Binding a mixed polar and apolar surface on a receiver domain

The site studied on the response regulator receiver domain-containing protein of Chitinasiproducens palmae poses a problem of mixed chemistry. Aliphatic side chains lie among acidic and basic ones, so a binder covering the former risks stripping water from the latter. All structures and binding outcomes described here were computed from models of the complex, and none was measured.

Target sequence: MDSYPNLQDVTLLIVEDDDSTRDALGAVFETAGMQPLFASDAEDGILLAESASPDAVICDIGLPGMDGYYFVQRLRDHELRNGLMPSVAIALTGAVSDVARLRSMAEGFDHFVEKPVRPEDLLGLLSHGLRKRRAG

Starting binder sequence: SMTPEEKRREKERRKRELTEAFVEYVLEGLQAIVDEFEELKASGKLGDREAVEKFLRAAAYNLRWIKLLYDEFVEIYREIEALQ

Structure prediction before any mutation:
């Protein structure tokens, strides 16, 4: 596993309804020194985002009930209304289309990643995004 | 089991759909900025520092997402072009 020192103590919110995916991601990110928070649906994810103001978010688009687009819109509204810097938000999905990738950016995600994802690949995206966020 | 002609037509269809979606999303983001400015102007607060700063934050927010949308469009377009 590559070392990413800028991830140490970073608060990461993971919004994913699948227990095994959520647990696997959490384990890798804890090993990287991050502080993961977990939500199994969009509404709980929004409550955690509002209370914890995470530095980064990983969210499954295909959540049951309210989907990941609903989540990210509410996240971005919260951040704008409160003068917060946008968190680094990564969309996960099991289904990929050209337009879905564009839509994820238009709705407020920074990156779009197809499942199954290697958690190591997410570490790199997070590290890069957080470095850019700090620079400006 | 797609023929070469069917593959070429599919690539052109994907590029057309992608470009139409891109233009639509960009126009939506730009319209949001225009709407915020028109609200500021109609309120009579063009000289109010806090009102202008709020507008500038909302505009910067929309421009950030338009830039990310553009970067993703370019990436997808290149991927489609590279298909055999």
């Amino acid at each position: 596993m590559d070392s990413y020192p800028n991830l140490q103590d970073v608060t990461l919110l993971i919004v994913e309804d699948d227990d095994s995916t959520r647990d696997a991601l959490g384990a890798v990110f804890e090993t990287a020194g991050m502080q993961p928070l977990f939500a199994s649906d969009a509404e709980d994810g929004i409550l955690l985002a509002e209370s914890a103001s995470p530095d980064a978010v990983i969210c499954d688009i295909g959540l049951p009930g309210m989907d990941g687009y609903y989540f990210v819109q509410r996240l971005r509204d919260h951040e704008l209304r409160n003068g917060l810097m946008p968190s680094v938000a990564i969309a996960l999905t099991g289904a990929v289309s050209d337009v879905a990738r564009l839509r994820s950016m238009a709705e407020g995600f920074d990156h779009f990643v197809e499942k199954p994802v290697r958690p190591e690949d997410l570490l790199g995206l997070l590290s890069h995004g957080l470095r850019k966020r700090r620079a400006g | 089991s797609m023929t070469p002609e069917e593959k070429r037509r599919e690539k052109e269809r994907r590029k057309r759909e992608l470009t139409e979606a891109f233009v639509e999303y960009v126009l939506e983001g730009l319209q949001a900025i225009v709407d915020e400015f028109e609200e500021l102007k109609a309120s009579g607060k063009l000289g109010d520092r806090e009102a202008v700063e709020k507008f500038l934050r909302a505009a910067a927010y929309n421009l950030r997402w338009i830039k990310l949308l553009y970067d993703e469009f370019v990436e997808i377009y290149r991927e489609i072009e590279a298909l055999q």

The 84-residue minibinder presented two helices. The first lay along the target's helical stretch from Asp98 to Ala106. The second crossed that stretch and reached the target's Arg76, Leu80 and the loop bearing Asp110. Each variant was made from, and compared with, the best design so far, termed the baseline. Mutated positions are always the binder's.

(1) With glutamine in place of Arg14 and phenylalanine in place of Glu17, the binder was predicted to hold the target far more loosely than the baseline did. In the first helix, Arg14 had formed a salt bridge with the target's Asp98, while Glu17 only grazed Val99. Glutamine cannot supply that charge, but no reliable complex emerged, and neither mutation could be blamed alone.

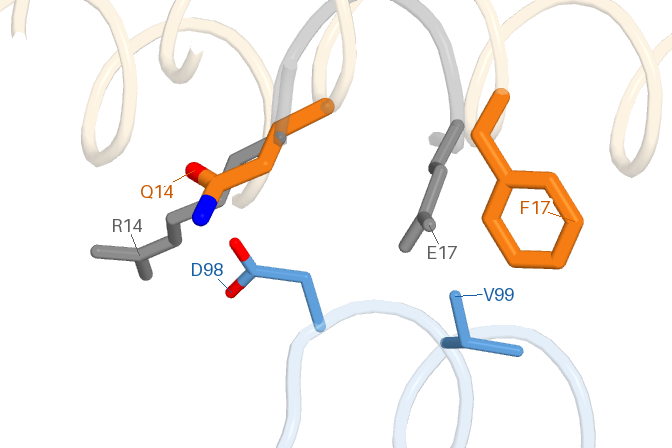
Gln14 and Phe17 near Asp98 and Val99, with old side chains gray, new ones orange and target residues blue. The close-ups each come from a single predicted structure, whose polar contacts are dashed; only those that persist from model to model count as bonds in the text.

(2) Leucine in place of Tyr61 and tryptophan in place of Glu79 left a large predicted advantage with the baseline. At opposite ends of the second helix's contact face, Tyr61 had rested on the target's Arg76 and Leu80, and Glu79 had paired with Arg101. Either loss might explain why the variant found no dependable pose.

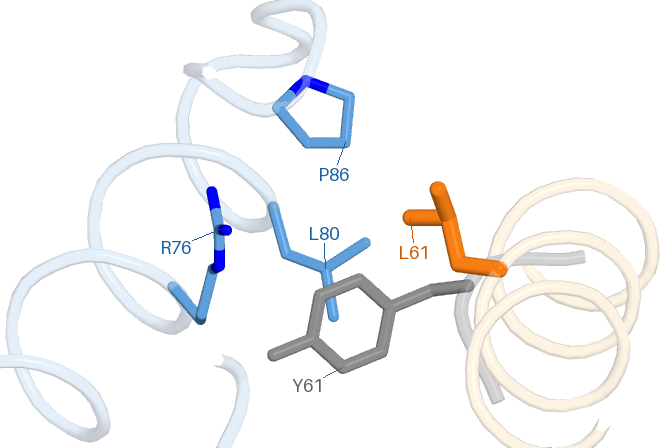
Leucine in place of Tyr61, laid onto the earlier pose, with the target's Arg76, Leu80 and Pro86.

(3) Alanine in place of Leu68 brought a predicted loss in affinity. The leucine had lain against the target's Asp110, whereas the methyl group scarcely reached Met105. The binder's Tyr61 also left Arg76 and Leu80, and its Arg64 left Pro86, although these changes need not have caused the loss.

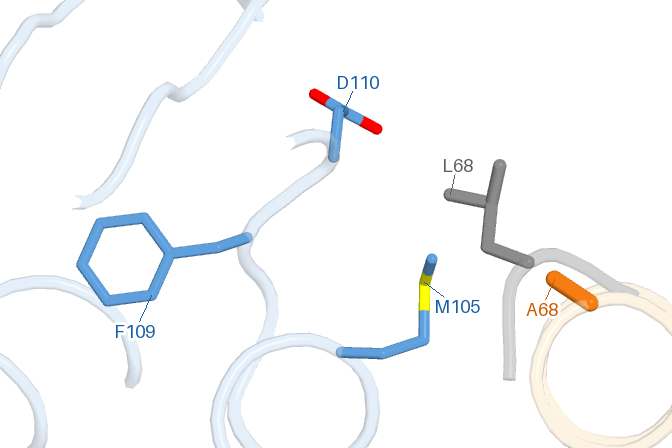
Alanine in place of Leu68, with the target's Met105, Phe109 and Asp110.

(4) In the presence of proline in place of Glu75 and arginine in place of Glu79, modelled binding appeared greatly diminished. Both glutamates had been near the target's Arg101, the first marginally and the second in a salt bridge. No trustworthy pose was obtained. Proline could have disrupted the helix, and arginine could have been repelled by Arg101.

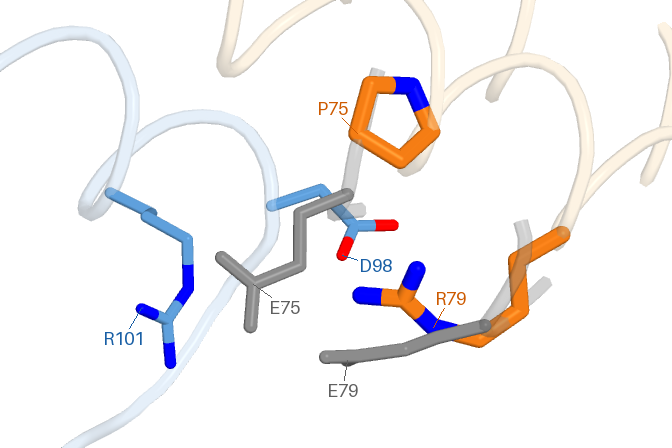
Pro75 and Arg79 in place of glutamates, with the target's Asp98 and Arg101.

(5) Between the baseline and a variant with tryptophan in place of Tyr25 and aspartate in place of Ile76, the better predicted binder was by far the baseline. Tyr25 had covered the target's Leu102, Arg103 and Ala106, and Ile76 had contacted Asp98, Arg101 and Leu102. The variant could not be placed with confidence, perhaps because the indole was too bulky or the carboxylate lay too near Asp98.

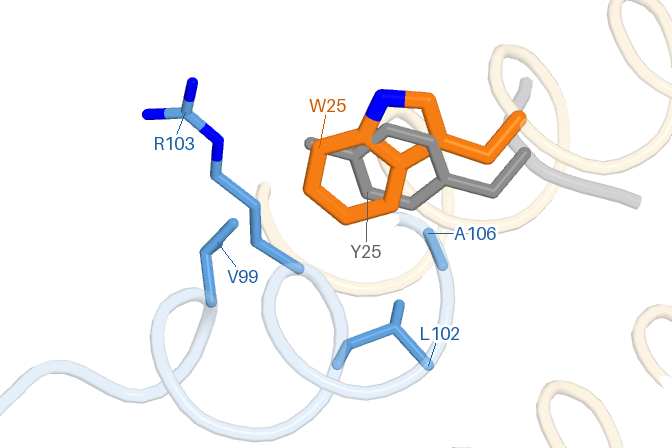
Tryptophan in place of Tyr25, with the target's Val99, Leu102, Arg103 and Ala106.

(6) Where methionine stood in place of Leu69 and histidine in place of Ile76, computed affinity slipped. Methionine kept the leucine's contacts with the target's Leu102 and Met105 and added Ala106. Histidine hydrogen-bonded to Asp98 but gave up Arg101 and Leu102. The new bond may not have repaid the lost packing, though the two mutations were not separated.

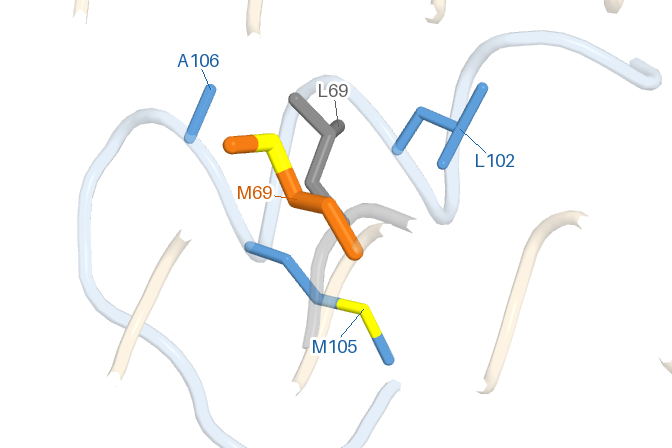
Methionine in place of Leu69, with the target's Leu102, Met105 and Ala106.

(7) With glutamine in place of Glu72, the binder was expected to hold on more loosely than the baseline. The glutamate had lain across the target's Arg101, Leu102 and Met105 and formed a salt bridge with Arg101. Glutamine retained only Met105, and the pose shifted, drawing the binder's Tyr25 off Ala106 and Tyr61 off Arg76 and Leu80. Since the two side chains are nearly the same size, the charge probably helped to position the helix.

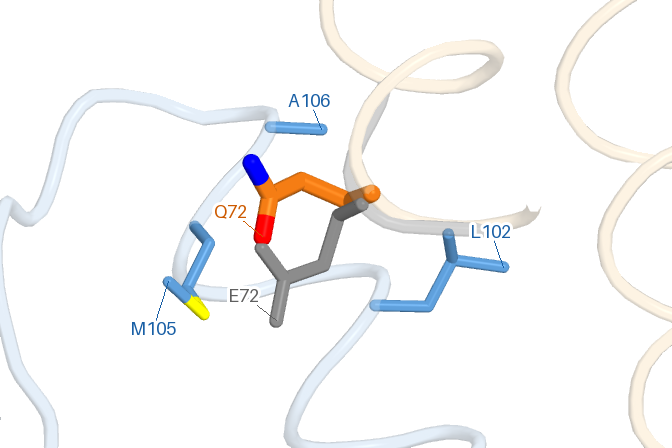
Glutamine in place of Glu72, the old binder laid onto the new pose, with the target's Leu102, Met105 and Ala106.

(8) Glycine in place of Tyr61 and tyrosine in place of Leu69 gave the baseline a wide predicted advantage. Glycine made no stable contact, and the new tyrosine kept the target's Leu102 while exchanging Met105 for Ala106. The binder's Trp65 also lost its packing on Arg76 and Asp110. Removal of the ring at 61, a more flexible helix or crowding at 69 could each have contributed.

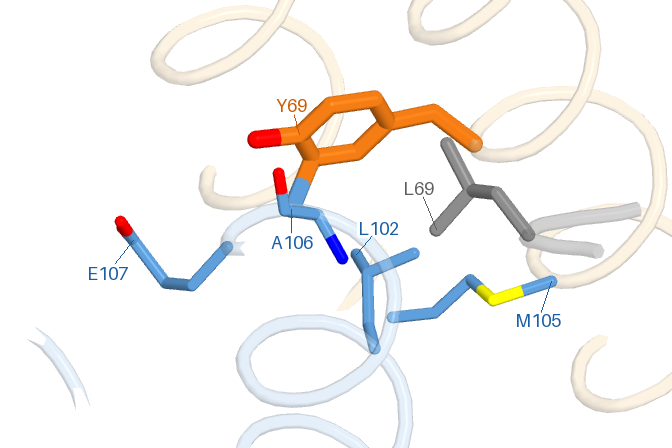
Tyrosine in place of Leu69, with the target's Leu102, Met105, Ala106 and Glu107.

(9) Glutamate in place of Leu68 showed predicted parity with the baseline, which was retained. Like alanine, it left the target's Asp110 and only brushed Met105, and the same contacts of Tyr61 and Arg64 disappeared. Here, however, the binder's Trp65 gained packing and a backbone hydrogen bond at Ala106, and its Ile80 met Asp98. These gains may have compensated, but leucine was evidently dispensable in the model.

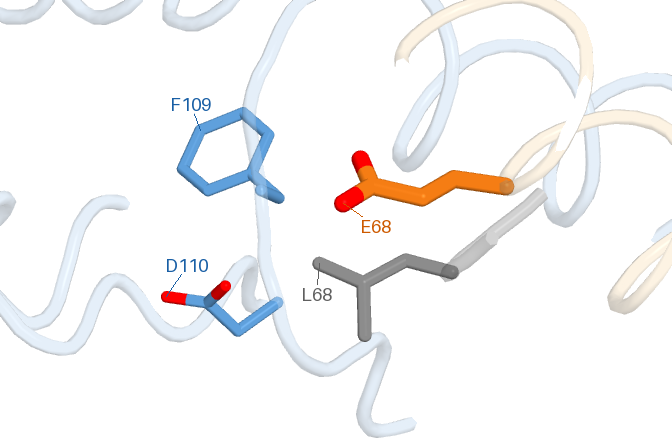
Glutamate in place of Leu68, with the target's Phe109 and Asp110.

(10) Given methionine in place of Leu68 and aspartate in place of Phe73, predicted binding appeared sharply diminished. Methionine preserved contact with the target's Asp110 and added Met105, whereas aspartate all but lost the ring's contact with Leu102. A charge beside that apolar residue was the likelier cause, although it was not tested alone.

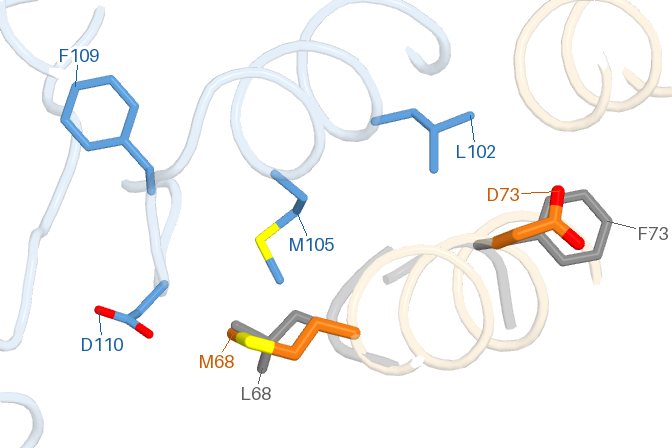
Met68 and Asp73 in place of leucine and phenylalanine, with the target's Leu102, Met105, Phe109 and Asp110.

(11) Of the baseline and a variant with arginine in place of Glu24 and phenylalanine in place of Tyr25, the better predicted binder was the variant. Position 24 had no lasting target contact in either. Phenylalanine kept the target's Leu102, Arg103 and Ala106 and added Val99, while the binder's Leu69 lost Met105. A ring without a hydroxyl may better suit this largely apolar patch, but an indirect effect of the arginine could not be excluded. Both mutations entered the baseline.

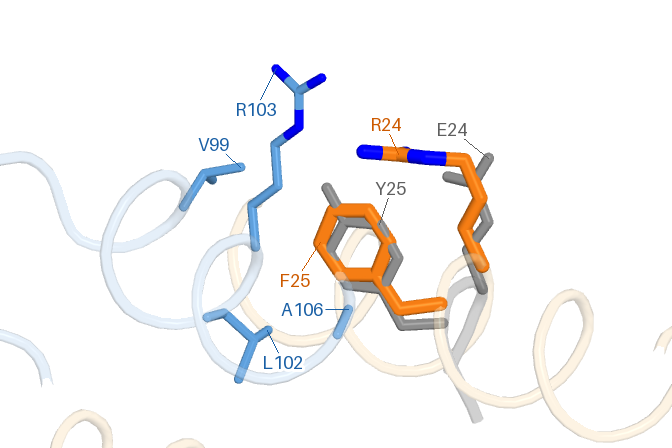
Arg24 and Phe25 in place of glutamate and tyrosine, with the target's Val99, Leu102, Arg103 and Ala106.

(12) Where glutamate was put in place of Ala60, computed affinity was preserved. Neither side chain engaged the target consistently, so the added charge presumably remained in solvent. The mutation was not carried forward.

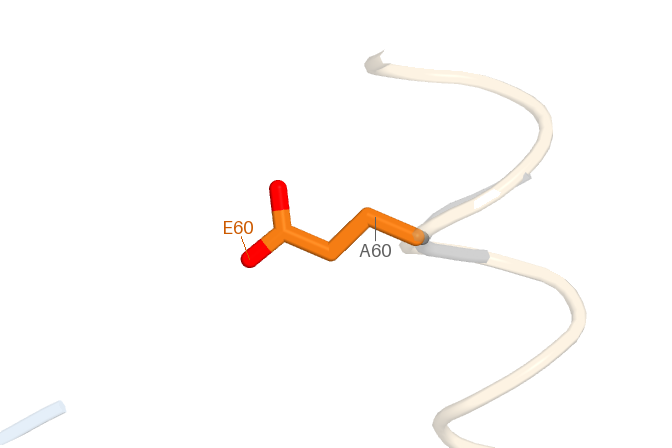
Glutamate in place of Ala60, with no target residue close enough to be drawn.

(13) With isoleucine in place of Leu68 and asparagine in place of Ile76, the modelled binder held on far more loosely than the baseline. Position 68 moved from the target's Asp110 to Met105. Asparagine hydrogen-bonded to the backbone of Asp98 but lost the packing against Arg101. Every polar replacement of Ile76 had accompanied a predicted loss, suggesting a preference for an apolar side chain, although each came with a second mutation.

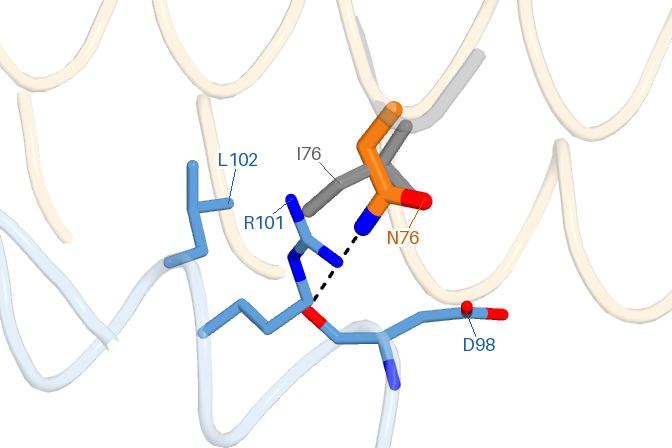
Asparagine in place of Ile76, with the target's Asp98, Arg101 and Leu102.

(14) Lysine in place of Tyr61 put the baseline far ahead in predicted binding. The lysine formed a salt bridge with the target's Asp77 but abandoned Arg76 and Leu80, and the binder's Phe25, Ala58 and Arg64 lost contacts too. This single mutation suggested that an exposed ion pair was a poor substitute for the ring's broad packing surface.

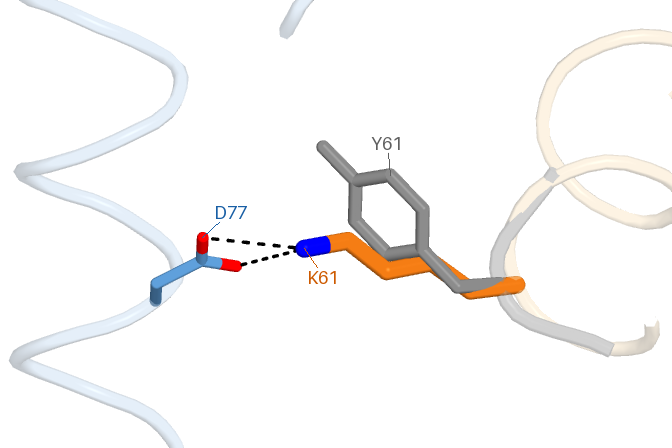
Lysine in place of Tyr61, the old binder laid onto the new pose, with the target's Asp77.

(15) Glutamate in place of Trp65 produced a large predicted loss in affinity. The indole had lain against the target's Arg76, Gly108 and Asp110, whereas glutamate merely skimmed Met105. A new salt bridge from the binder's Glu75 to Arg101 did not make up the difference. The carboxylate was probably ill suited to Asp110 and the loop's backbone carbonyls.

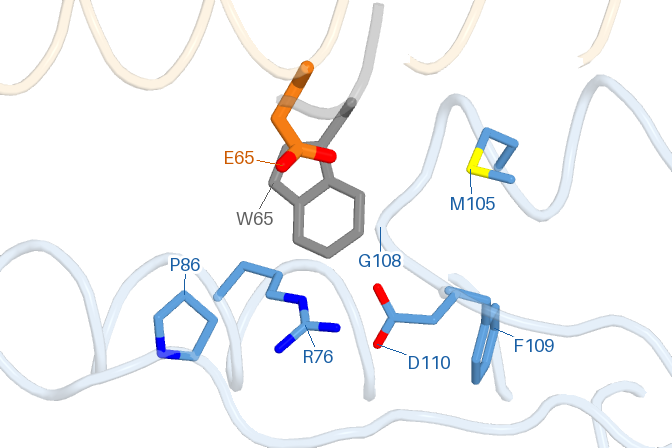
Glutamate in place of Trp65, with target residues including Arg76, Met105, Gly108 and Asp110.

(16) In the presence of histidine in place of Tyr61 and methionine in place of Leu68, computed binding appeared much diminished. Histidine did not sustain the contacts with the target's Arg76 and Leu80, and methionine left Asp110 for a faint touch on Met105 and Ala106. Although confounded by the methionine, the result suggested that a smaller, more polar ring could not stand in for tyrosine.

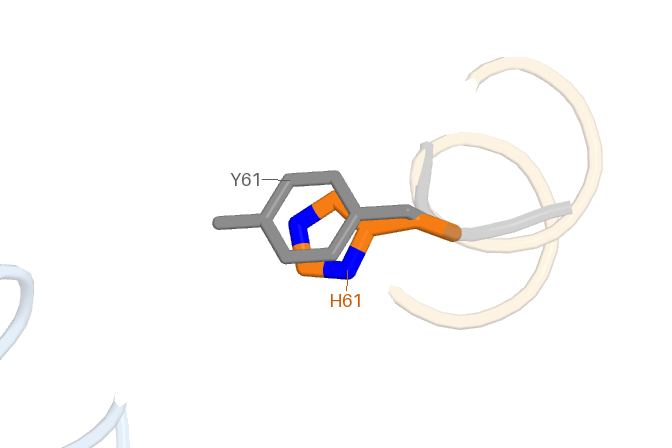
Histidine in place of Tyr61, the old binder laid onto the new pose, with no target residue near enough to be drawn.

(17) Comparing the baseline with glutamate in place of Ala21, the prediction favored the baseline. Both side chains touched the target's Val99, but in the variant the binder's Phe25 lost Val99 and its Ala58 lost Leu80. A larger, charged group probably fitted poorly against the valine and disturbed the neighboring ring.

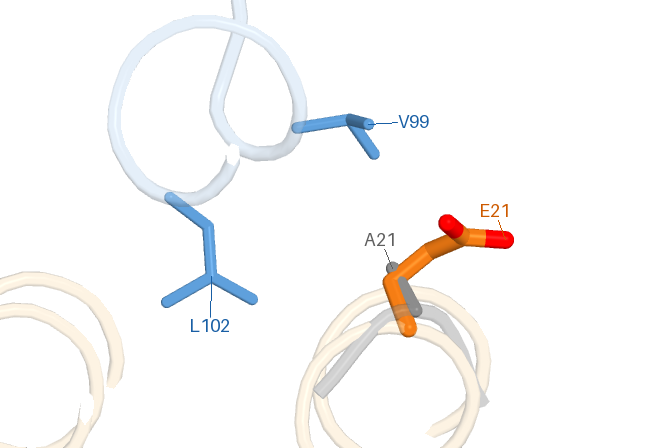
Glutamate in place of Ala21, with the target's Val99 and Leu102.

(18) Where arginine stood in place of Trp65, predicted affinity climbed. Arginine kept the packing on the target's Gly108, formed a salt bridge with Asp110, and hydrogen-bonded to the backbone of Met105, Gly108 and Phe109. These interactions apparently outweighed the like charge of the target's nearby Arg76 and some lost packing by the binder's Ala58, Arg64 and Leu68. The contrast with glutamate suggested that this loop favors a cationic hydrogen-bond donor. The variant became the baseline.

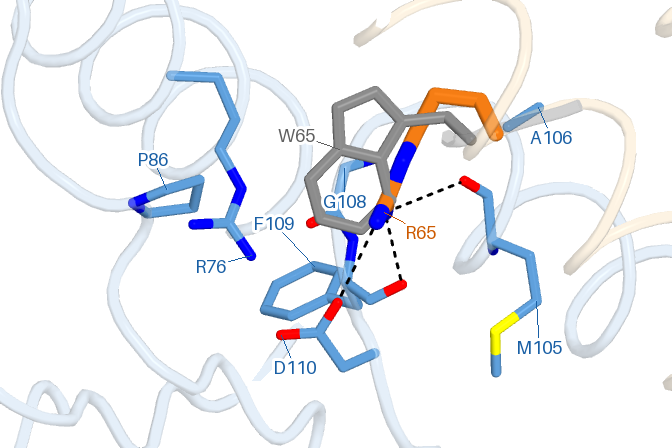
Arginine in place of Trp65, with target residues including Arg76, Met105, Gly108, Phe109 and Asp110.

(19) With lysine in place of Glu75, the binder was predicted to hold the target about as tightly as the baseline, which was kept. A salt bridge with the target's Arg101 gave way to neighboring like charges, so the contacts did not explain the tie. Possibly the binder's Glu72 and Glu79 already satisfied that arginine.

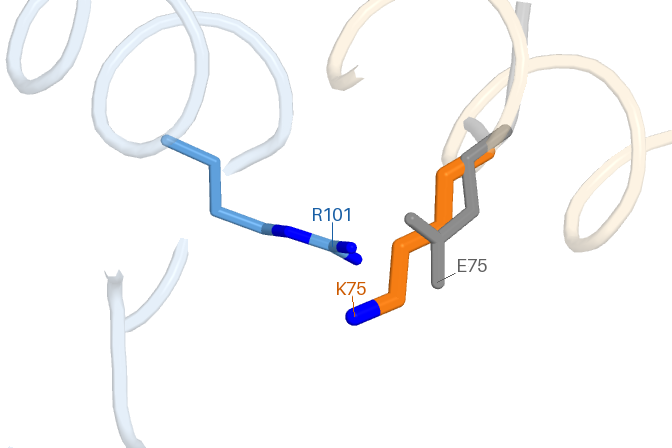
Lysine in place of Glu75, with the target's Arg101.

The best design overall was variant 18, carrying arginine in place of Glu24, phenylalanine in place of Tyr25 and arginine in place of Trp65. It was predicted to bind far better than the starting design, with a confidently modelled interface.

Final binder sequence: SMTPEEKRREKERRKRELTEAFVRFVLEGLQAIVDEFEELKASGKLGDREAVEKFLRAAAYNLRRIKLLYDEFVEIYREIEALQ

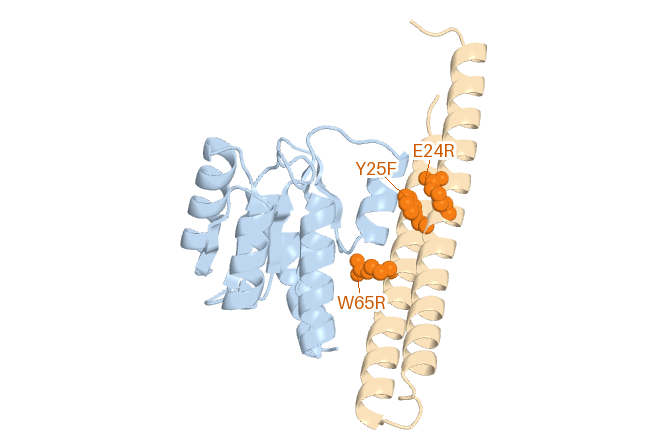
The final complex, with the target pale blue, the binder pale orange and side chains that differ from the start as orange spheres.

The predictions favored apolar cover for the target's Val99, Leu102, Met105 and Ala106, with matched charges around that patch. Single mutations supported the binder's arginine at 65 for the Asp110 loop, glutamate at 72 for Arg101, tyrosine at 61 for Arg76 and Leu80, and alanine at 21 against Val99. Paired mutations pointed less firmly to phenylalanine at 25, apolar residues at 69, 73 and 76, and the salt bridges of Arg14 and Glu79. Positions 60 and 75 tolerated a change of charge, and 68 accepted glutamate but fared worse with alanine. The models disfavored acids at 21 and 65, neutralizing Glu72, and trading the packing of Tyr61 or Ile76 for an isolated polar contact.